Shaping a nanobody against Wolbachia RelB

How do you grip a surface that is partly greasy, partly charged and partly bare backbone? That is the problem posed by this site on the addiction module antitoxin RelB from Wolbachia, where helices carrying hydrophobic and charged side chains lie beside a strand edge.

The target sequence is: MGYDIIYSKRVLEEDFLALPQTIRSRVRRAVDSRLATNPKAIGKALSHEFKGYFRIRVSDYRVIYRINYLKHTVTITAMGHRKDIYERSPK

The starting nanobody is: EVQLVESGGGLVQPGGSLRLSCAASGFPNFRIENIGWVRRAPGKGEELVARIIPFLDSTSYADSVKGRFTISADISKNTAYLQMNSLRVEDTAVYYCAKARYHDTSLEVTFDYWGQGTLVTVSS

Backbone model:
Amino acid sequence: MGYDIIYSKRVLEEDFLALPQTIRSRVRRAVDSRLATNPKAIGKALSHEFKGYFRIRVSDYRVIYRINYLKHTVTITAMGHRKDIYERSPK
Amino acid sequence: EVQLVESGGGLVQPGGSLRLSCAASGFPNFRIENIGWVRRAPGKGEELVARIIPFLDSTSYADSVKGRFTISADISKNTAYLQMNSLRVEDTAVYYCAKARYHDTSLEVTFDYWGQGTLVTVSS
């Protein structure tokens, strides 16, 4: 009954590596436990240029994602520090 | 040339254990790949029993093996493992190491590359 997680290649190749190691484990647990079970309720819907995206917080870091309700999937599109994460295109 | 080479299959009694290995080569970045163990029994289709993305330690298991099988990886050796405990006759199959096309935690995935398989026979 949960959601399957899809990681974008950029997240795996770049964003996750850029996280501090202590943040990496916390992000992994948040994705696996919180996003996989109730991604709409746990995250905050974003607006403006990020309309259609959601985020959760892990300390000063953010995980940006989209939800496909029909397929029951969550696509992780970005991870990064709150100061930087909204400076790049949501797509 | 991507290669996946399985080893560790054999004959074991019900209740026994085996550890399968999948040595990977030719991947630019093994640690981010989505690697799975798929089994085929005679007259049956394919079943993805476990998958892992090593860098994330992100794993999924089929209900049929949950609690009995553990997938793991050693990034420094470009190798994935399947520890199979409490084996049952119905676990008899050829086990293939395979690389999934997408970085998806689902057990319903498409695979790009396959090993040649290793036979596991569970019989009293």

Residues are numbered sequentially along each chain, without an antibody numbering scheme. Each mutant is compared with the parent sequence, the best design up to that point. All structures and binding changes here are computed predictions, not measurements.

In the nanobody's CDR2 loop, Phe55 rests against the target's helical Phe16 and Leu17. Is predicted binding up, down or flat after Phe55Val? Up, by a lot, and this mutant becomes the parent sequence. Valine keeps only the Leu17 contact, while binder Ile32 gains target Lys9 and binder Ile53 eases away from target Tyr7. A smaller side chain may let the loops settle more comfortably.

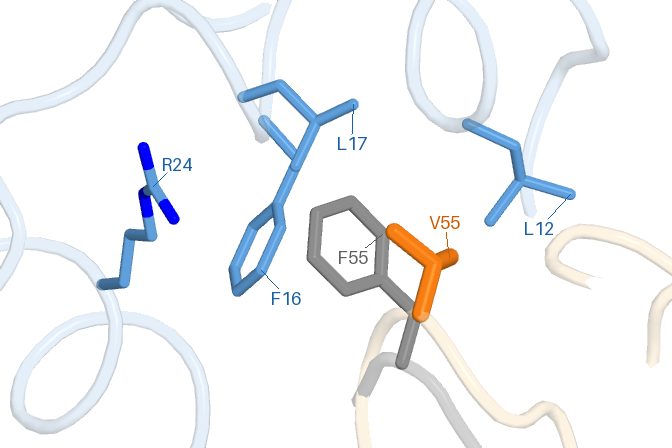
Phe55Val, with the old side chain in gray, the new one in orange, and target Leu12, Phe16, Leu17 and Arg24 in blue. These views use one predicted model apiece and draw its polar contacts as dashes; the discussion ignores those that don't recur across predictions.

Next door, Leu56 nestles among the target's Tyr7, Leu12 and Phe16, and its backbone hydrogen bonds to target Arg28. Which way does predicted affinity move with Leu56Gln? Sharply downward, so leucine stays. The mutant cannot be placed on the target with confidence, but a polar amide plausibly suits this hydrophobic patch poorly.

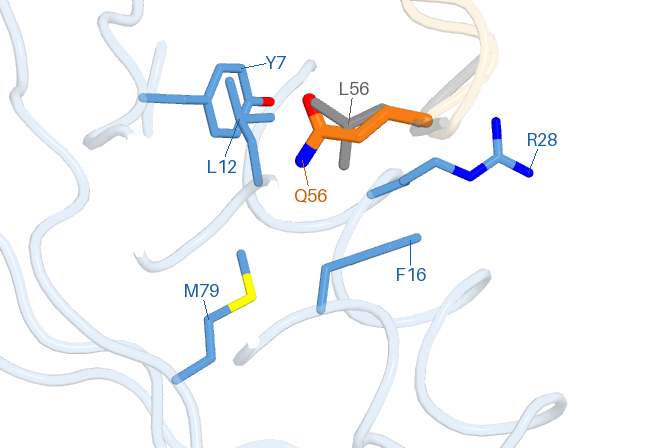
Leu56Gln overlaid on the parent pose, with target Tyr7, Leu12, Phe16 and Arg28.

In CDR3, Thr105 pairs backbone to backbone with the target's strand residue Ile5, packs against it, and adds a side-chain hydrogen bond to its backbone. What's the verdict on Thr105Leu? Unfavourable, with far weaker predicted binding. Leucine only grazes Ile5. Threonine probably serves twice here, offering a hydroxyl and a beta-branched shape that favours an extended backbone.

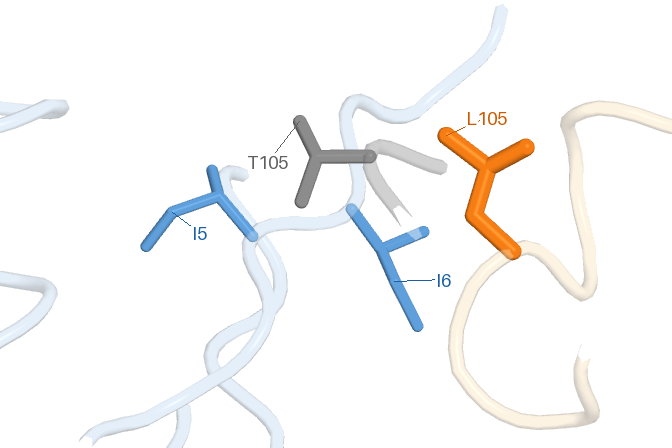
Thr105Leu beside target Ile5 and Ile6, with the parent overlaid on the mutant pose.

Ile53 in CDR2 now only brushes the target's Tyr7 and Leu12. Does Ile53Val send modelled binding up, down or nowhere? A long way down. Valine retains a faint touch on Leu12, and binder Asp104 comes close to the like-charged target Asp4. Losing one carbon may alter how the binder sits, though such light contacts hardly explain so large a drop.

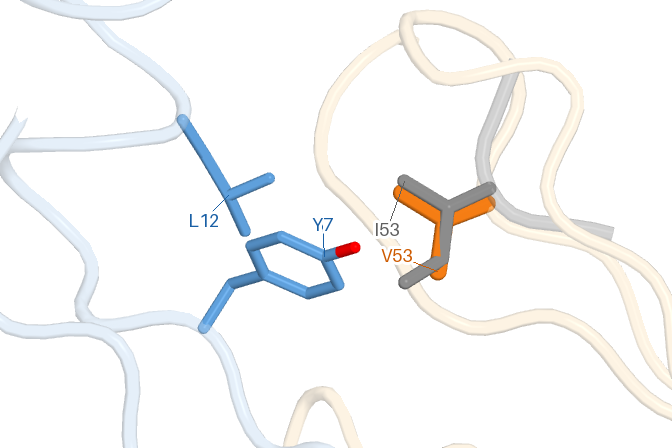
Ile53Val with target Tyr7 and Leu12.

Ser106 in CDR3 lies against the target's Asp4. Where does predicted affinity go with Ser106Arg? Downward. Arginine still leans on Asp4 but forms no salt bridge. Opposite charges need suitable geometry to pair, and this position may not offer it to a long side chain.

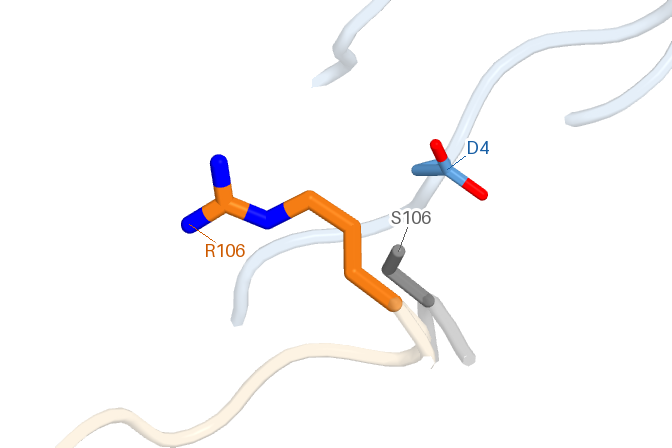
Ser106Arg with target Asp4.

The next mutant alters both Ile53, lightly touching target Tyr7 and Leu12, and Ser106, against target Asp4. How do Ile53Trp and Ser106Phe fare together? Predicted binding is much weaker. Tryptophan presses on Tyr7 and Leu12, but phenylalanine finds no lasting contact and the pose shifts. Binder Tyr102 gains target Lys9 and Leu12, while binder His103 loses its backbone pairing with Tyr7 and its hold on Leu12. The added bulk seems to displace CDR3, though neither mutation can be blamed alone.

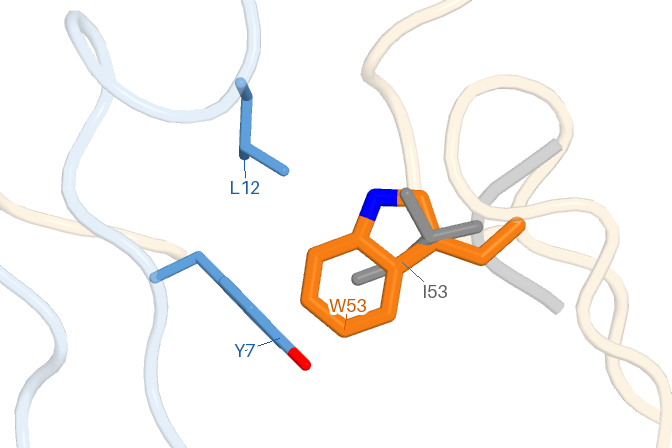
Ile53Trp with target Tyr7 and Leu12.

Asn29 in CDR1 just reaches the target's Glu13, and Asp57 in CDR2 just reaches its Arg28. Is computed binding up, down or flat after Asn29Gly with Asp57Gly? Steeply down. Gly29 has no stable contact, and Gly57 still skims Arg28. The contacts explain little, although glycine can make a loop floppier and costlier to order.

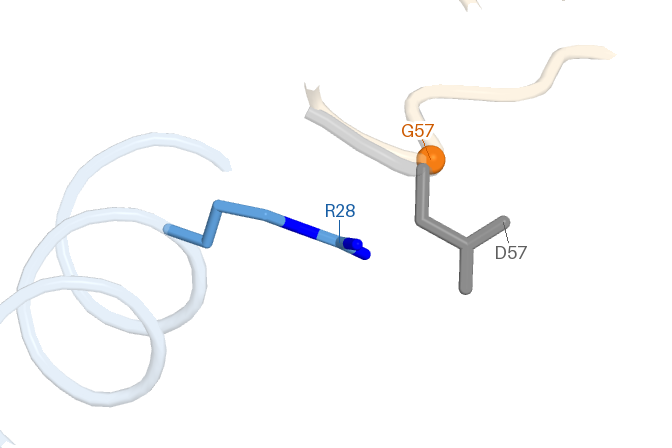
Asp57Gly with target Arg28.

Back in CDR2, Val55 sits on the target's Leu17. Which direction does predicted affinity take with Val55Tyr? Far downward, and valine stays. No reliable pose emerges, but with phenylalanine and tyrosine both trailing valine, an aromatic ring looks too large for this spot.

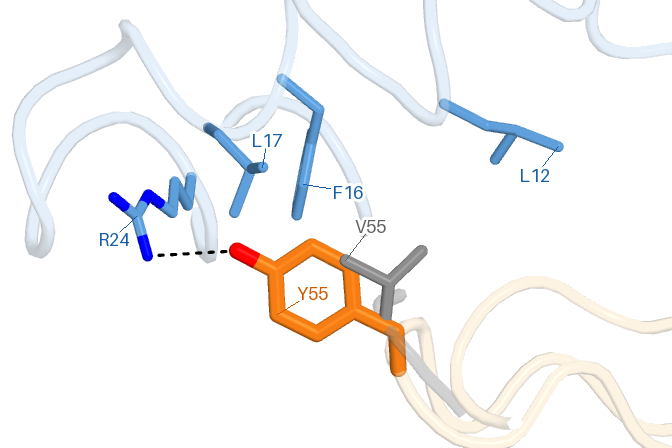
Val55Tyr with target Leu12, Phe16, Leu17 and Arg24.

In CDR3, Asp104 rests on the target's Ile6, while Glu108 has no consistent partner. What's the verdict on Asp104Arg with Glu108Asn? Favourable: predicted binding improves, and both mutations enter the parent sequence. Arg104 lies against Ile6 and target Asp4, forming a salt bridge with the latter, which Asn108 also grazes. Binder Ile53 and Val55 gain target Leu12, and binder His103 packs against target Tyr7, though binder Thr105 stops packing against target Ile5. Replacing two acids near a target acid probably helps, but the credit cannot be divided.

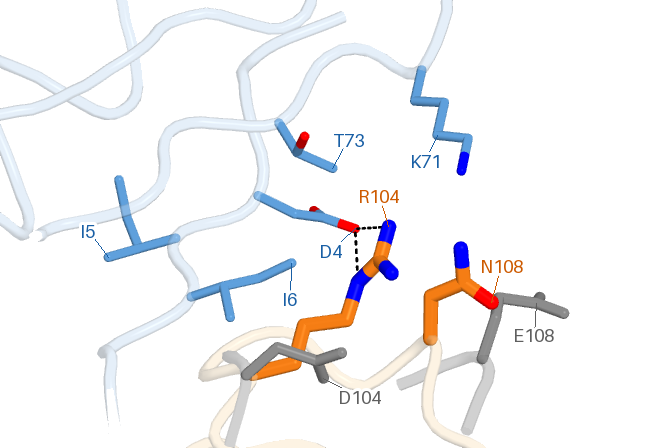
Asp104Arg and Glu108Asn with target Asp4, Ile5, Ile6, Lys71 and Thr73.

Binder Leu56 still fills the patch formed by target Tyr7, Leu12 and Phe16. Does modelled binding rise, fall or hold with Leu56Tyr? It falls. Tyrosine keeps Tyr7, Phe16 and the backbone bond to target Arg28, but trades Leu12 for packing against Arg28 and target Met79. Binder Ser58 gains a hydrogen bond to Tyr7, while binder Ser106 loses one to target Asp4. The new contacts apparently cannot repay the loss of leucine's fit.

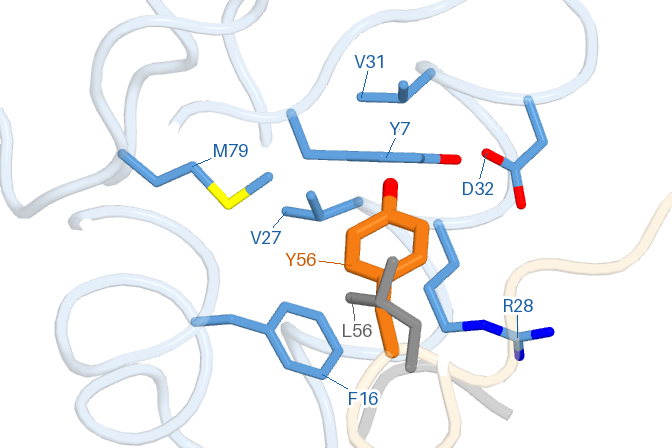
Leu56Tyr with target residues including Tyr7, Phe16, Arg28 and Met79.

His103 in CDR3 pairs its backbone with the target's Tyr7 and packs against both that residue and target Leu12. Which way does predicted affinity move with His103Leu? It stays about where it was, so histidine remains. Leucine preserves those contacts and adds target Lys9, suggesting that either side chain can cover this surface while the backbone bond holds.

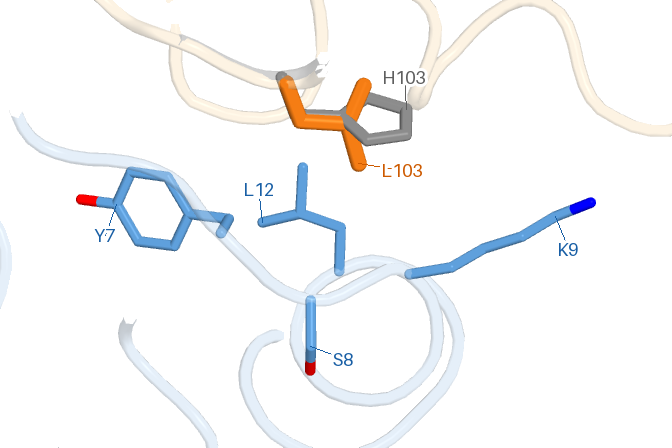
His103Leu with target Tyr7, Ser8, Lys9 and Leu12.

The neighbouring binder residue, Tyr102, makes no sustained contact with the target. How does Tyr102Asp fare? Predicted binding improves, giving a new parent sequence. Aspartate merely brushes target Ile6. Binder Asn108 gains a hydrogen bond to target Asp4, and binder Arg104 keeps its salt bridge there while losing its packing against Asp4. The benefit may be indirect, through the way CDR3 sits.

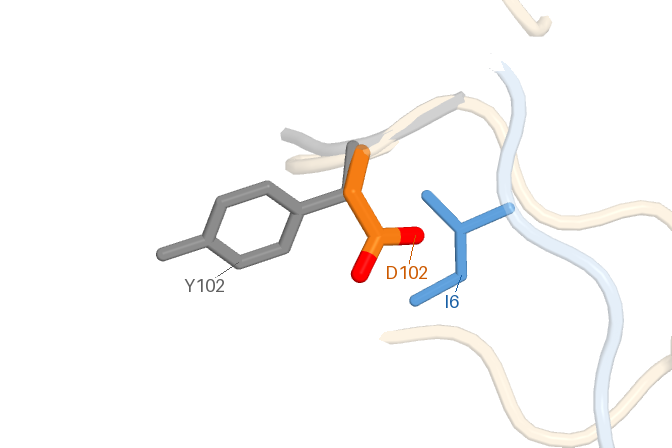
Tyr102Asp with target Ile6.

With binder Asp102 now skimming target Ile6, is computed binding up, down or flat after Asp102Thr? Essentially flat, and aspartate is kept. Threonine has no steady partner. Binder Asn108 loses its hydrogen bond to target Asp4, while other contacts appear, including binder Arg31 on target Leu17. Negative charge therefore seems unnecessary at 102, where a small polar residue may be enough.

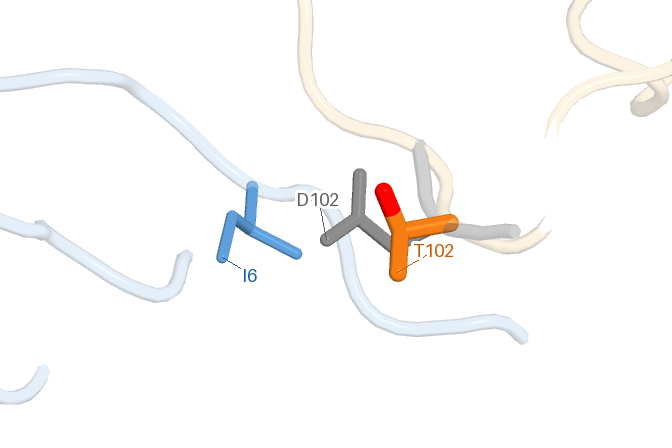
Asp102Thr with target Ile6.

In CDR1, Asn29 still makes glancing contact with the target's Glu13. Where does predicted affinity go with Asn29Ser? Nowhere much, and the parent sequence stands. Serine makes no persistent contact, so the touch on Glu13 probably contributes little.

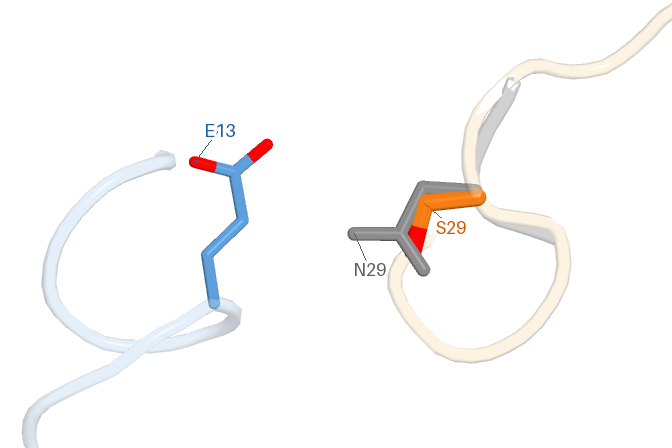
Asn29Ser with target Glu13.

Asp57 in CDR2 sits at the fringe of the target's Arg28. What's the verdict on the charge reversal Asp57Arg? Neutral: predicted binding is about the same, and aspartate stays. Arginine also just grazes Arg28, and binder Ser106 gains packing against target Asp4. An important charge pair should suffer from reversal, so this probably isn't one.

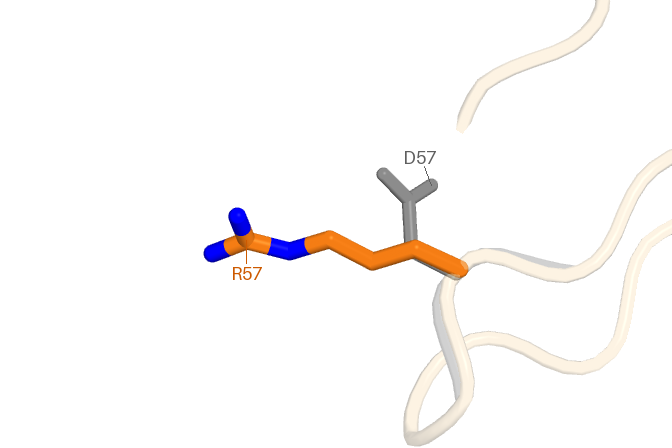
Asp57Arg in close-up.

In CDR3, Asp102 brushes target Ile6, while Arg104 rests on Ile6 and forms the salt bridge to target Asp4. Is modelled binding up, down or flat after Asp102Phe with Arg104Glu? Heavily down. Phe102 finds no stable contact. Glu104 keeps Ile6, but the salt bridge disappears, as do the hydrogen bonds from binder Ser106 and Asn108 to Asp4. Charge repulsion is a likely cause, though the return of an aromatic ring at 102 may contribute.

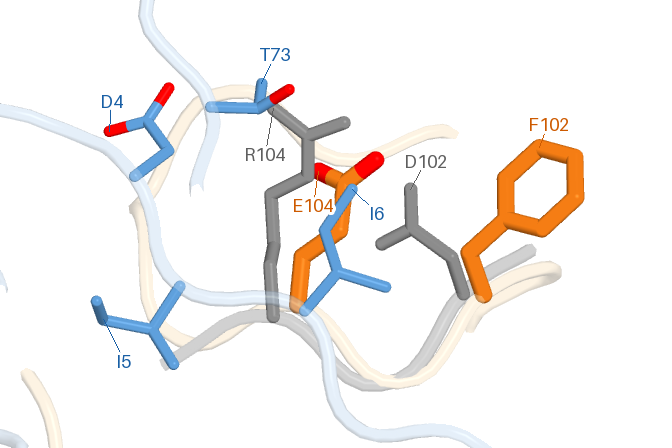
Arg104Glu and Asp102Phe with target Asp4, Ile5, Ile6 and Thr73.

Binder Asp57 remains in faint contact with target Arg28. Which way does predicted affinity move with Asp57Gly alone? It stays roughly put, and so does the parent sequence. Glycine keeps the same faint contact. This points to Asn29Gly, or the two glycines together, as the trouble in the earlier double mutant, although the parent has since changed. Because serine is tolerated at 29, loop flexibility is a likelier explanation than the lost touch on target Glu13.

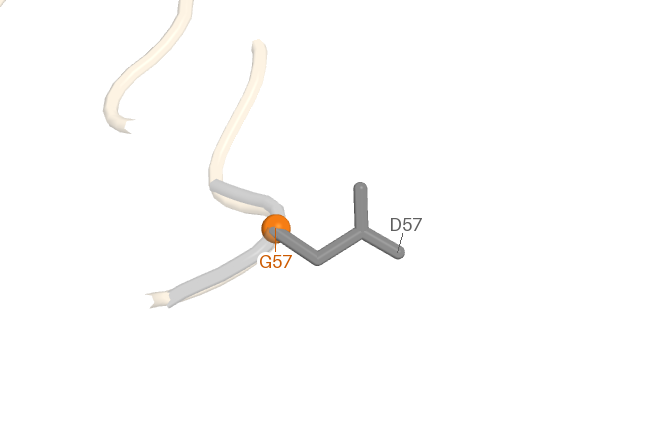
Asp57Gly in close-up.

The best design overall carries Phe55Val, Tyr102Asp, Asp104Arg and Glu108Asn. It is predicted to bind far better than the starting nanobody, with a confidently modelled interface.

Its sequence is: EVQLVESGGGLVQPGGSLRLSCAASGFPNFRIENIGWVRRAPGKGEELVARIIPVLDSTSYADSVKGRFTISADISKNTAYLQMNSLRVEDTAVYYCAKARDHRTSLNVTFDYWGQGTLVTVSS

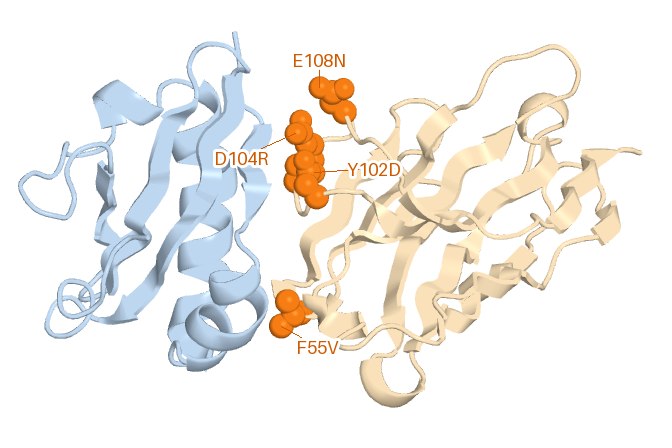
The final complex, with the target in pale blue, the binder in pale orange and the mutated side chains as orange spheres.

So what does this target want from a binder? Around its Tyr7, Leu12, Phe16 and Leu17, the predictions favour closely sized aliphatic side chains: isoleucine at binder position 53, valine at 55 and leucine at 56. Binder Ile32, never varied here, adds packing against target Lys9, Leu12 and Glu13.

Along the strand, they favour backbone pairing from binder positions 103 and 105 to target Tyr7 and Ile5, with histidine or leucine at 103 and threonine at 105. Target Asp4 is best met by a salt bridge from binder Arg104 and hydrogen bonds from the neutral Ser106 and Asn108. A small polar residue suits binder position 102, while 57 is permissive.

The predictions argue against aromatic rings at binder positions 55 and 56, a polar amide at 56, shortening Ile53, and bulkier replacements for Thr105 or Ser106. Less directly, since the evidence comes from double mutants, they also discourage tryptophan at 53, glycine at 29 and an acid at 104 facing the target's Asp4.